Side-chain substitutions in a minibinder against the copper-sensing repressor CsoR

The helical surface addressed here, on the copper-sensing transcriptional repressor CsoR from Cyanobacteriota, mixes leucines and isoleucines with acidic and basic residues. A binder has to cover the nonpolar side chains without stranding the neighboring charges away from water or a partner. Every structure and every outcome described below comes from computational prediction, and none has been measured.

Target sequence: MNGSNRLGKESLPISQQAEHSQHHDTEHEHTDHTHGTGEPAHPHVHSEESLRRIANRLSRIEGHVRGIKTMVQQNSPCPDVLLQIAAVRGALDKVARIVLDEHLTECIARAAHEGNIDVEIKELKAALDRFLP

Starting binder sequence: SRARRQIRAVRRYFLRALAEAEKNPNDEALEKMKEVLLEAIAELFKILRGLKANPSPENEEIAREAERVFKELLFLLVAFGKKVQ

Predicted structure:
């Protein structure tokens, strides 16, 4: 545990700015990536919006986890830290559900046109087993 | 149409199995419901492929109904699985 003694040296996280901005700026969200070509296997509007939605949620989770790290460094009470960890787990669960929904949408598209239905069912089973172990 | 009846029959099949699983929601019931879902989805894929092979405004609407049923059944399975855990 603890040792506030150990925390002393690295307590300047936000401080300095340069790093935090680089990690966040990569997302920009200038999200008109939707202008890709309309090839059938890539419903560009749909896929790019989904990637942006997932990335935005993960960015918020990343910042939340960074906040938990700061709480630990400042010796926040264990129950407060556990509450925030539980919130991060819930947020990750929502991201996983979005990924699963996108996988199903892609499976439907492939099965409707030319995909091997048995292959799509096997891939969906694998996704379900990872999401609901 | 026949496709609509088939979609609704698949949905009823899943819902009846889910109602039975809800009586004793445990890990064995969840594994069974995953299999029931995969069977239902396989049938919906076959129906959807038939609709796409005969495009018409009516068949496109029926295909959207099948897609809604896909998503509904997945949502219900996930909700059941969270209850088991």
């Amino acid at each position: 545990m603890n040792g506030s003694n150990r925390l002393g040296k690295e307590s300047l996280p936000i401080s300095q700015q340069a790093e935090h901005s680089q990690h966040h700026d990569t997302e920009h969200e200038h999200t008109d990536h939707t202008h890709g070509t309309g090839e059938p296997a890539h419903p560009h509007v749909h896929s790019e919006e989904s990637l942006r939605r997932i990335a935005n949620r993960l960015s918020r989770i990343e910042g939340h986890v960074r906040g938990i790290k700061t709480m630990v460094q400042q010796n926040s009470p264990c129950p407060d830290v556990l509450l925030q960890i539980a919130a991060v787990r819930g947020a990750l669960d929502k991201v996983a559900r979005i990924v699963l929904d996108e996988h199903l949408t892609e499976c439907i598209a492939r099965a409707a046109h030319e995909g091997n239905i048995d292959v799509e069912i096997k891939e969906l089973k694998a996704a379900l087993d990872r999401f609901l172990p | 149409s026949r496709a609509r009846r088939q979609i609704r029959a698949v949905r009823r099949y899943f819902l009846r199995a889910l109602a039975e699983a809800e009586k004793n929601p445990n890990d064995e019931a969840l594994e069974k419901m995953k299999e029931v879902l995969l069977e239902a989805i396989a049938e919906l894929f076959k129906i959807l492929r038939g609709l796409k092979a005969n495009p018409s405004p009516e068949n496109e609407e029926i295909a959207r109904e099948a897609e809604r049923v896909f998503k509904e059944l997945l949502f219900l399975l996930v909700a059941f699985g969270k209850k088991v855990q």

The binder has 85 residues and meets the target through its second and third helices. Each variant is compared with the parent sequence, meaning the best design at that point, and a mutation is carried forward only if it improves on that parent.

As for K34Y, in helix 2, the binder ends up with far worse predicted binding. Binder Lys34 forms a salt bridge with target Asp129, hydrogen bonds to the backbone of target Leu132 and rests against that leucine. Tyrosine replaces a flexible cation with a neutral ring, and the variant cannot be placed on the target with confidence, plausibly because the charge pairing is gone.

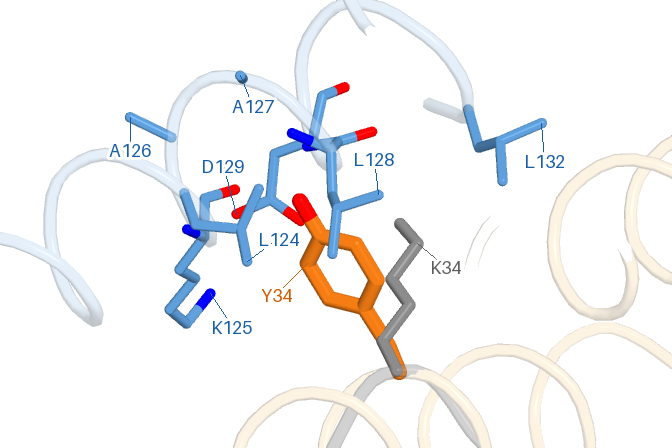
K34Y laid onto the parent's pose near target Lys125, Leu128, Asp129 and Leu132, with the old side chain gray, the new one orange and target residues blue. Each close-up shows one of several predicted models, with close polar atoms joined by dashes; the text follows the consensus of the predictions, so the two can differ.

L38E in the binder is expected to lower affinity for the target sharply. Leu38, a turn further along helix 2, lies against target Ile121, Leu124, Lys125 and Leu128. No reliable complex emerges with glutamate, probably because a carboxylate is costly to desolvate in this largely nonpolar patch.

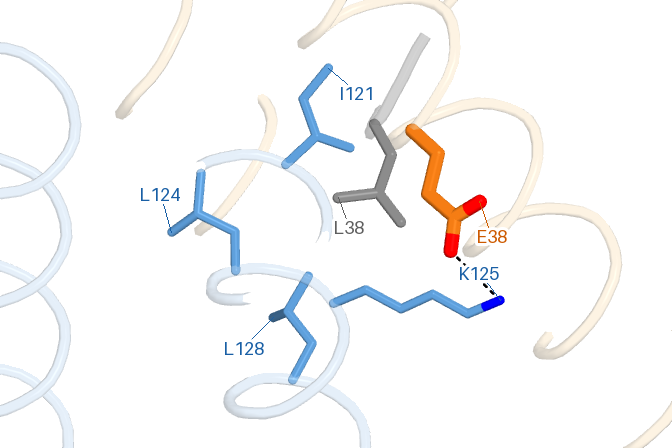
L38E with target Ile121, Leu124, Lys125 and Leu128.

For the K34L variant, the prediction is this: it binds the target far worse. Leucine could in principle keep the nonpolar contact with target Leu132, but it can supply neither the salt bridge nor the hydrogen bond. The binding mode becomes uncertain, suggesting that hydrocarbon alone is insufficient here.

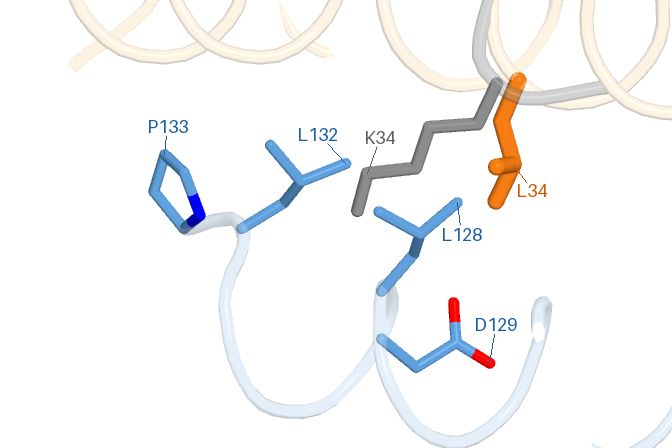
K34L with target Leu128, Asp129, Leu132 and Pro133.

What is modeled next is L77A, in helix 3, and it appears to impair binding severely. Binder Leu77 contacts target Leu128 and Leu132, while the alanine variant has no well-defined docking position. A methyl group is probably too short to reach these leucines.

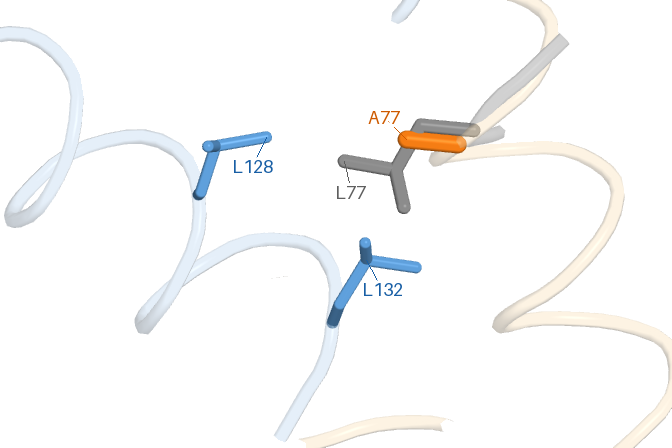
L77A with target Leu128 and Leu132.

The L30Y variant is predicted to lose much of its affinity. Binder Leu30, in helix 2, only grazes target Leu132, yet tyrosine leaves the complex without a dependable arrangement. So slight a contact does not explain the loss, although the larger ring may disturb the binder's own packing.

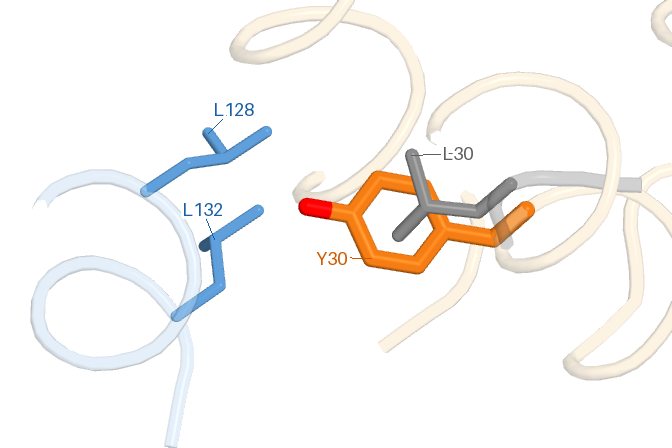
L30Y with target Leu128 and Leu132.

As for L77P, computed binding ends up far worse. The side chain that meets target Leu128 and Leu132 is again removed, and the binder again has no clear placement. Proline also lacks a backbone amide hydrogen and may distort helix 3, though the alanine result suggests that losing the leucine is damaging enough.

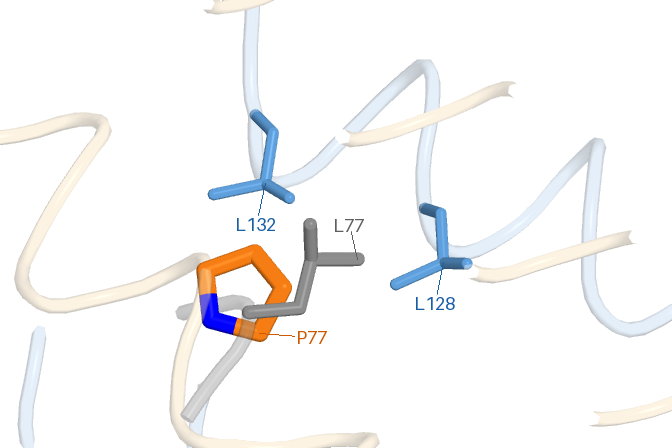
L77P with target Leu128 and Leu132.

R49M in the binder is expected to lower affinity greatly. Arg49, in helix 2, hydrogen bonds to the backbone of target Ala111 and Gly115, where a target helix gives way to a loop, and leans on target Ile117. Methionine keeps only the Ile117 contact. A salt bridge appears elsewhere, between binder Lys71 and target Asp101, but apparently cannot make up for the lost hydrogen bonds.

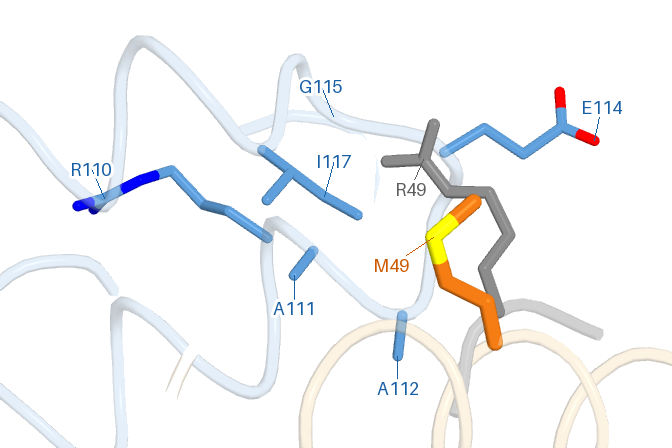
R49M with target Ala111, Gly115 and Ile117.

For the V78L variant, the computed result is that it binds about as well as the parent sequence. Binder Val78, in helix 3, touches target Phe131, and leucine extends to target Leu100 and Leu132 as well. Binder Leu37 and Leu38 meanwhile lose contact with target Leu128, so the gains and losses may cancel. Valine is retained.

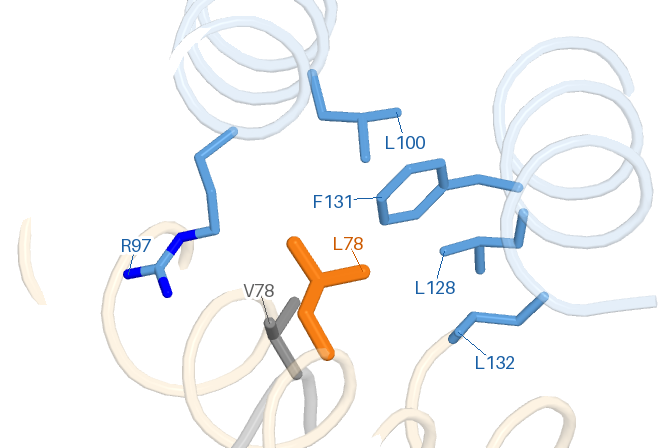
V78L with target Leu100, Leu128, Phe131 and Leu132.

The mutation modeled here is V78I, and it appears to leave binding essentially unaffected. Isoleucine keeps target Phe131 and adds target Leu100, while binder Leu37 and Leu38 again part from target Leu128. The position seems to accept a larger aliphatic group without profiting from it.

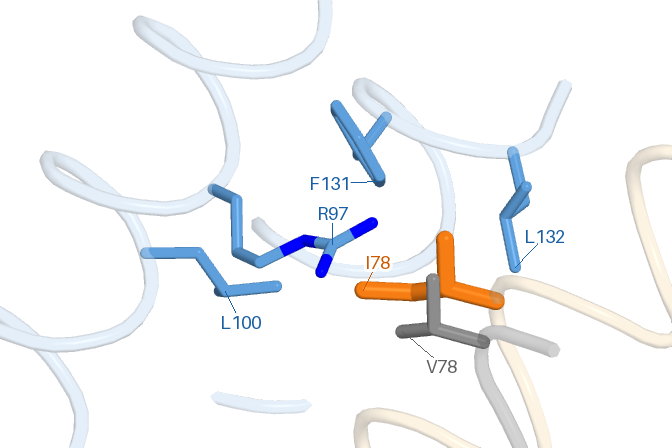
V78I with target Arg97, Leu100, Phe131 and Leu132.

The K34H variant is predicted to suffer a large loss of affinity. Histidine is shorter than lysine and mostly uncharged at neutral pH, and the variant yields no trustworthy pose. Together with tyrosine and leucine, it points to a need for a long cationic side chain beside target Asp129 and the Leu132 backbone.

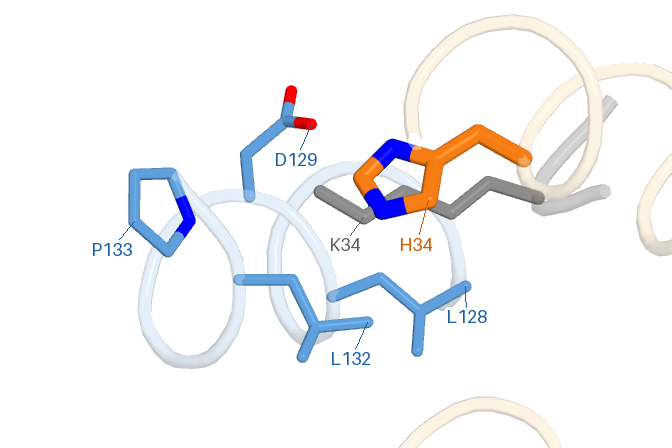
K34H with target Leu128, Asp129, Leu132 and Pro133.

As for V78N, the binder ends up binding far worse in the prediction. Asparagine is close to valine in size but brings a polar amide to the position facing target Phe131, and the complex is no longer well defined. Since leucine and isoleucine are tolerated, polarity is a likely cause.

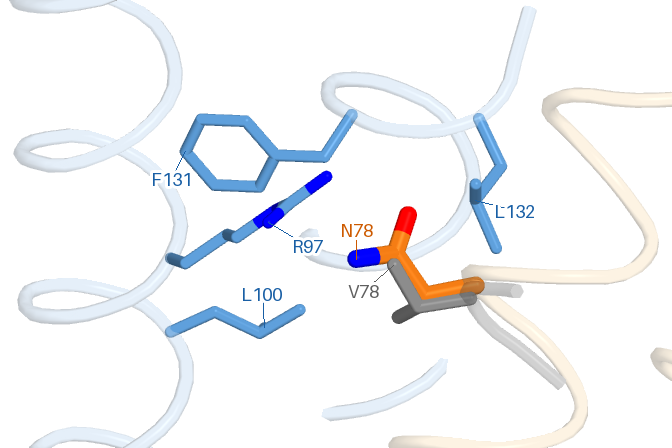
V78N with target Arg97, Leu100, Phe131 and Leu132.

Q85I in the binder is expected to leave affinity intact. Gln85, the binder's C-terminal residue, lies in a loop and only brushes target Leu132 and Pro133. Isoleucine brushes Pro133 alone, probably burying too little surface to matter, and is not carried forward.

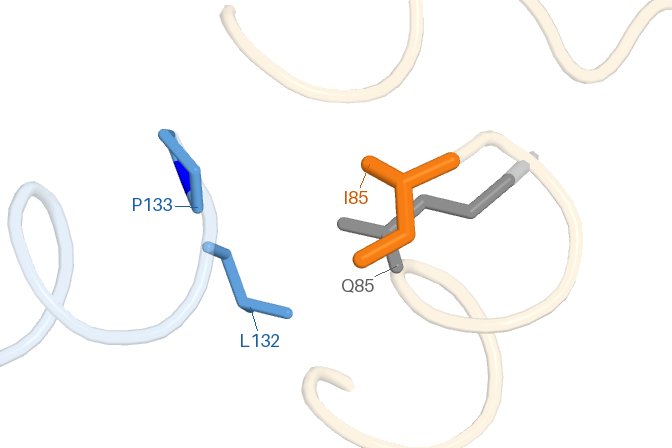
Q85I with target Leu132 and Pro133.

For the L38K variant, the prediction is far weaker binding. Lysine replaces the leucine that sits among target Ile121, Leu124, Lys125 and Leu128, and no convincing pose results. Because both charges fare badly here, loss of nonpolar packing is a better explanation than repulsion from Lys125 alone.

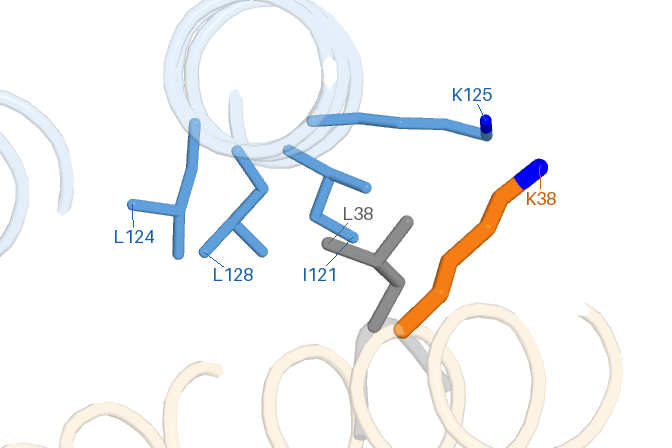
L38K with target Ile121, Leu124, Lys125 and Leu128.

What is modeled in this case is F75A, in helix 3, and it appears to enhance binding. Binder Phe75 lies against target Arg97, which alanine scarcely reaches. The reduced contact does not itself explain the gain, although a bulky ring beside this charged residue may hinder the seating of the helix. Ala75 becomes part of the parent sequence.

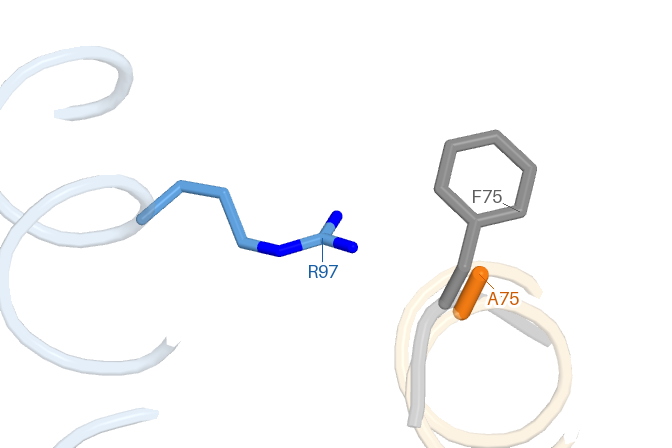
F75A with target Arg97.

The F70M variant is predicted to gain affinity over this new parent. Binder Phe70, in helix 3, contacts target Leu104 and Ile108, whereas methionine keeps only Ile108. A salt bridge between binder Lys82 and target Asp93 also disappears, so added contacts cannot account for the improvement. A flexible nonpolar chain may simply fit more easily than a rigid ring. Met70 is carried forward alongside Ala75.

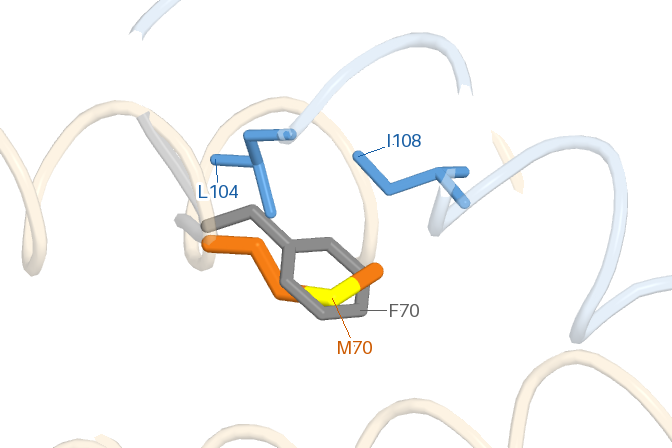
F70M with target Leu104 and Ile108.

As for M70R, predicted binding ends up far worse. Arginine retains target Ile108 and adds target Leu104, bringing a charge to nonpolar surface. Elsewhere, binder Glu31 gains a salt bridge to target Lys125, binder Lys34 meets the same lysine, and binder Ile41 reaches target Leu104. However, binder Ala42 loses target Ile121, and binder Phe45 loses target Cys107 and Ile108. Accommodating the charge may therefore pull part of helix 2 out of position.

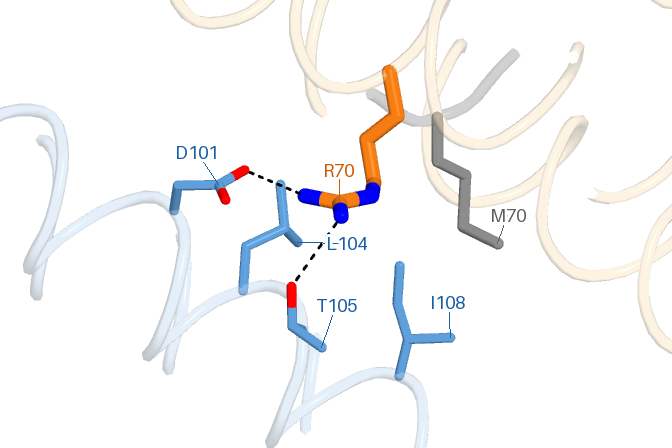
M70R with target Asp101, Leu104, Thr105 and Ile108.

G81E in the binder is expected to lower affinity substantially. Gly81, late in helix 3, makes only marginal contact with target Leu132. Glutamate lies against that leucine, and binder Lys71 gains a hydrogen bond to target Thr105. The added contacts do not explain the loss, but crowding a carboxylate against a leucine is plausibly unfavorable.

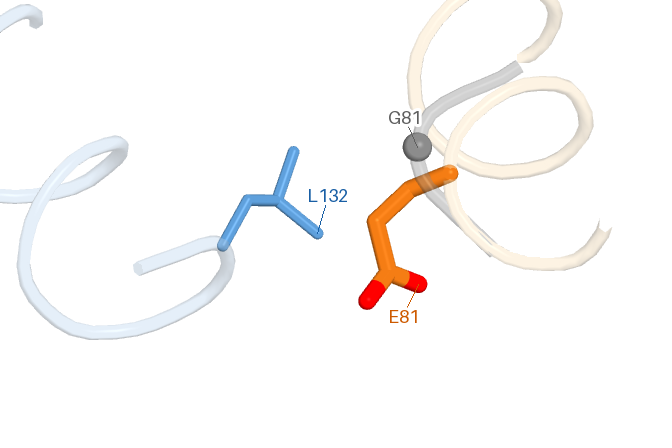
G81E with target Leu132.

For the I41Y variant, the computed outcome is binding about equal to the parent's. Binder Ile41, in helix 2, contacts target Ile121 and Leu124. Tyrosine keeps Leu124 and trades Ile121 for target Leu104, while binder Phe45 gains Leu124. One nonpolar contact seems to substitute for another, and isoleucine stays.

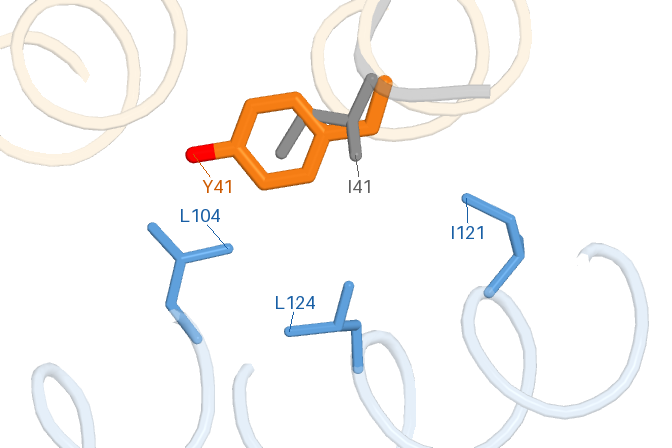
I41Y with target Leu104, Ile121 and Leu124.

The best design overall is F70M+F75A. It is predicted to bind far better than the starting sequence, and its interface is modeled with confidence.

Final binder sequence: SRARRQIRAVRRYFLRALAEAEKNPNDEALEKMKEVLLEAIAELFKILRGLKANPSPENEEIAREAERVMKELLALLVAFGKKVQ

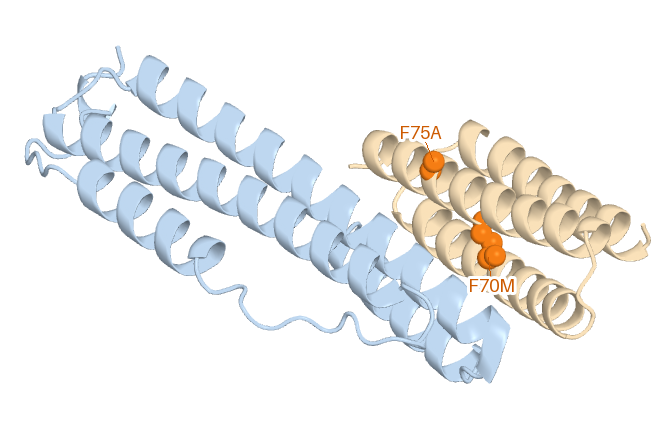
The final complex, with the target pale blue, the binder pale orange and the side chains changed by F70M+F75A as orange spheres.

The predictions favor a binder that covers the target's nonpolar surface with nonpolar side chains. On helix 2, binder Leu38, Ile41 and Phe45 together span target Ile108, Ile117, Ile121, Leu124 and Leu128, and position 41 also accepts tyrosine. On helix 3, they favor leucine at position 77 against target Leu128, and valine, leucine or isoleucine at 78 against target Phe131. More bulk is not always preferred, since methionine at 70 and alanine at 75 each outperform phenylalanine. Long cationic side chains appear to secure the ends of the interface, with binder Lys34 engaging target Asp129 and the Leu132 backbone, and binder Arg49 the backbone of target Ala111 and Gly115.

The predictions disfavor neutral replacements for those two anchors, either charge at binder position 38, arginine at 70, asparagine at 78, and alanine or proline at 77. They also disfavor tyrosine at 30 and glutamate at 81, even though the original residues there hardly meet the target.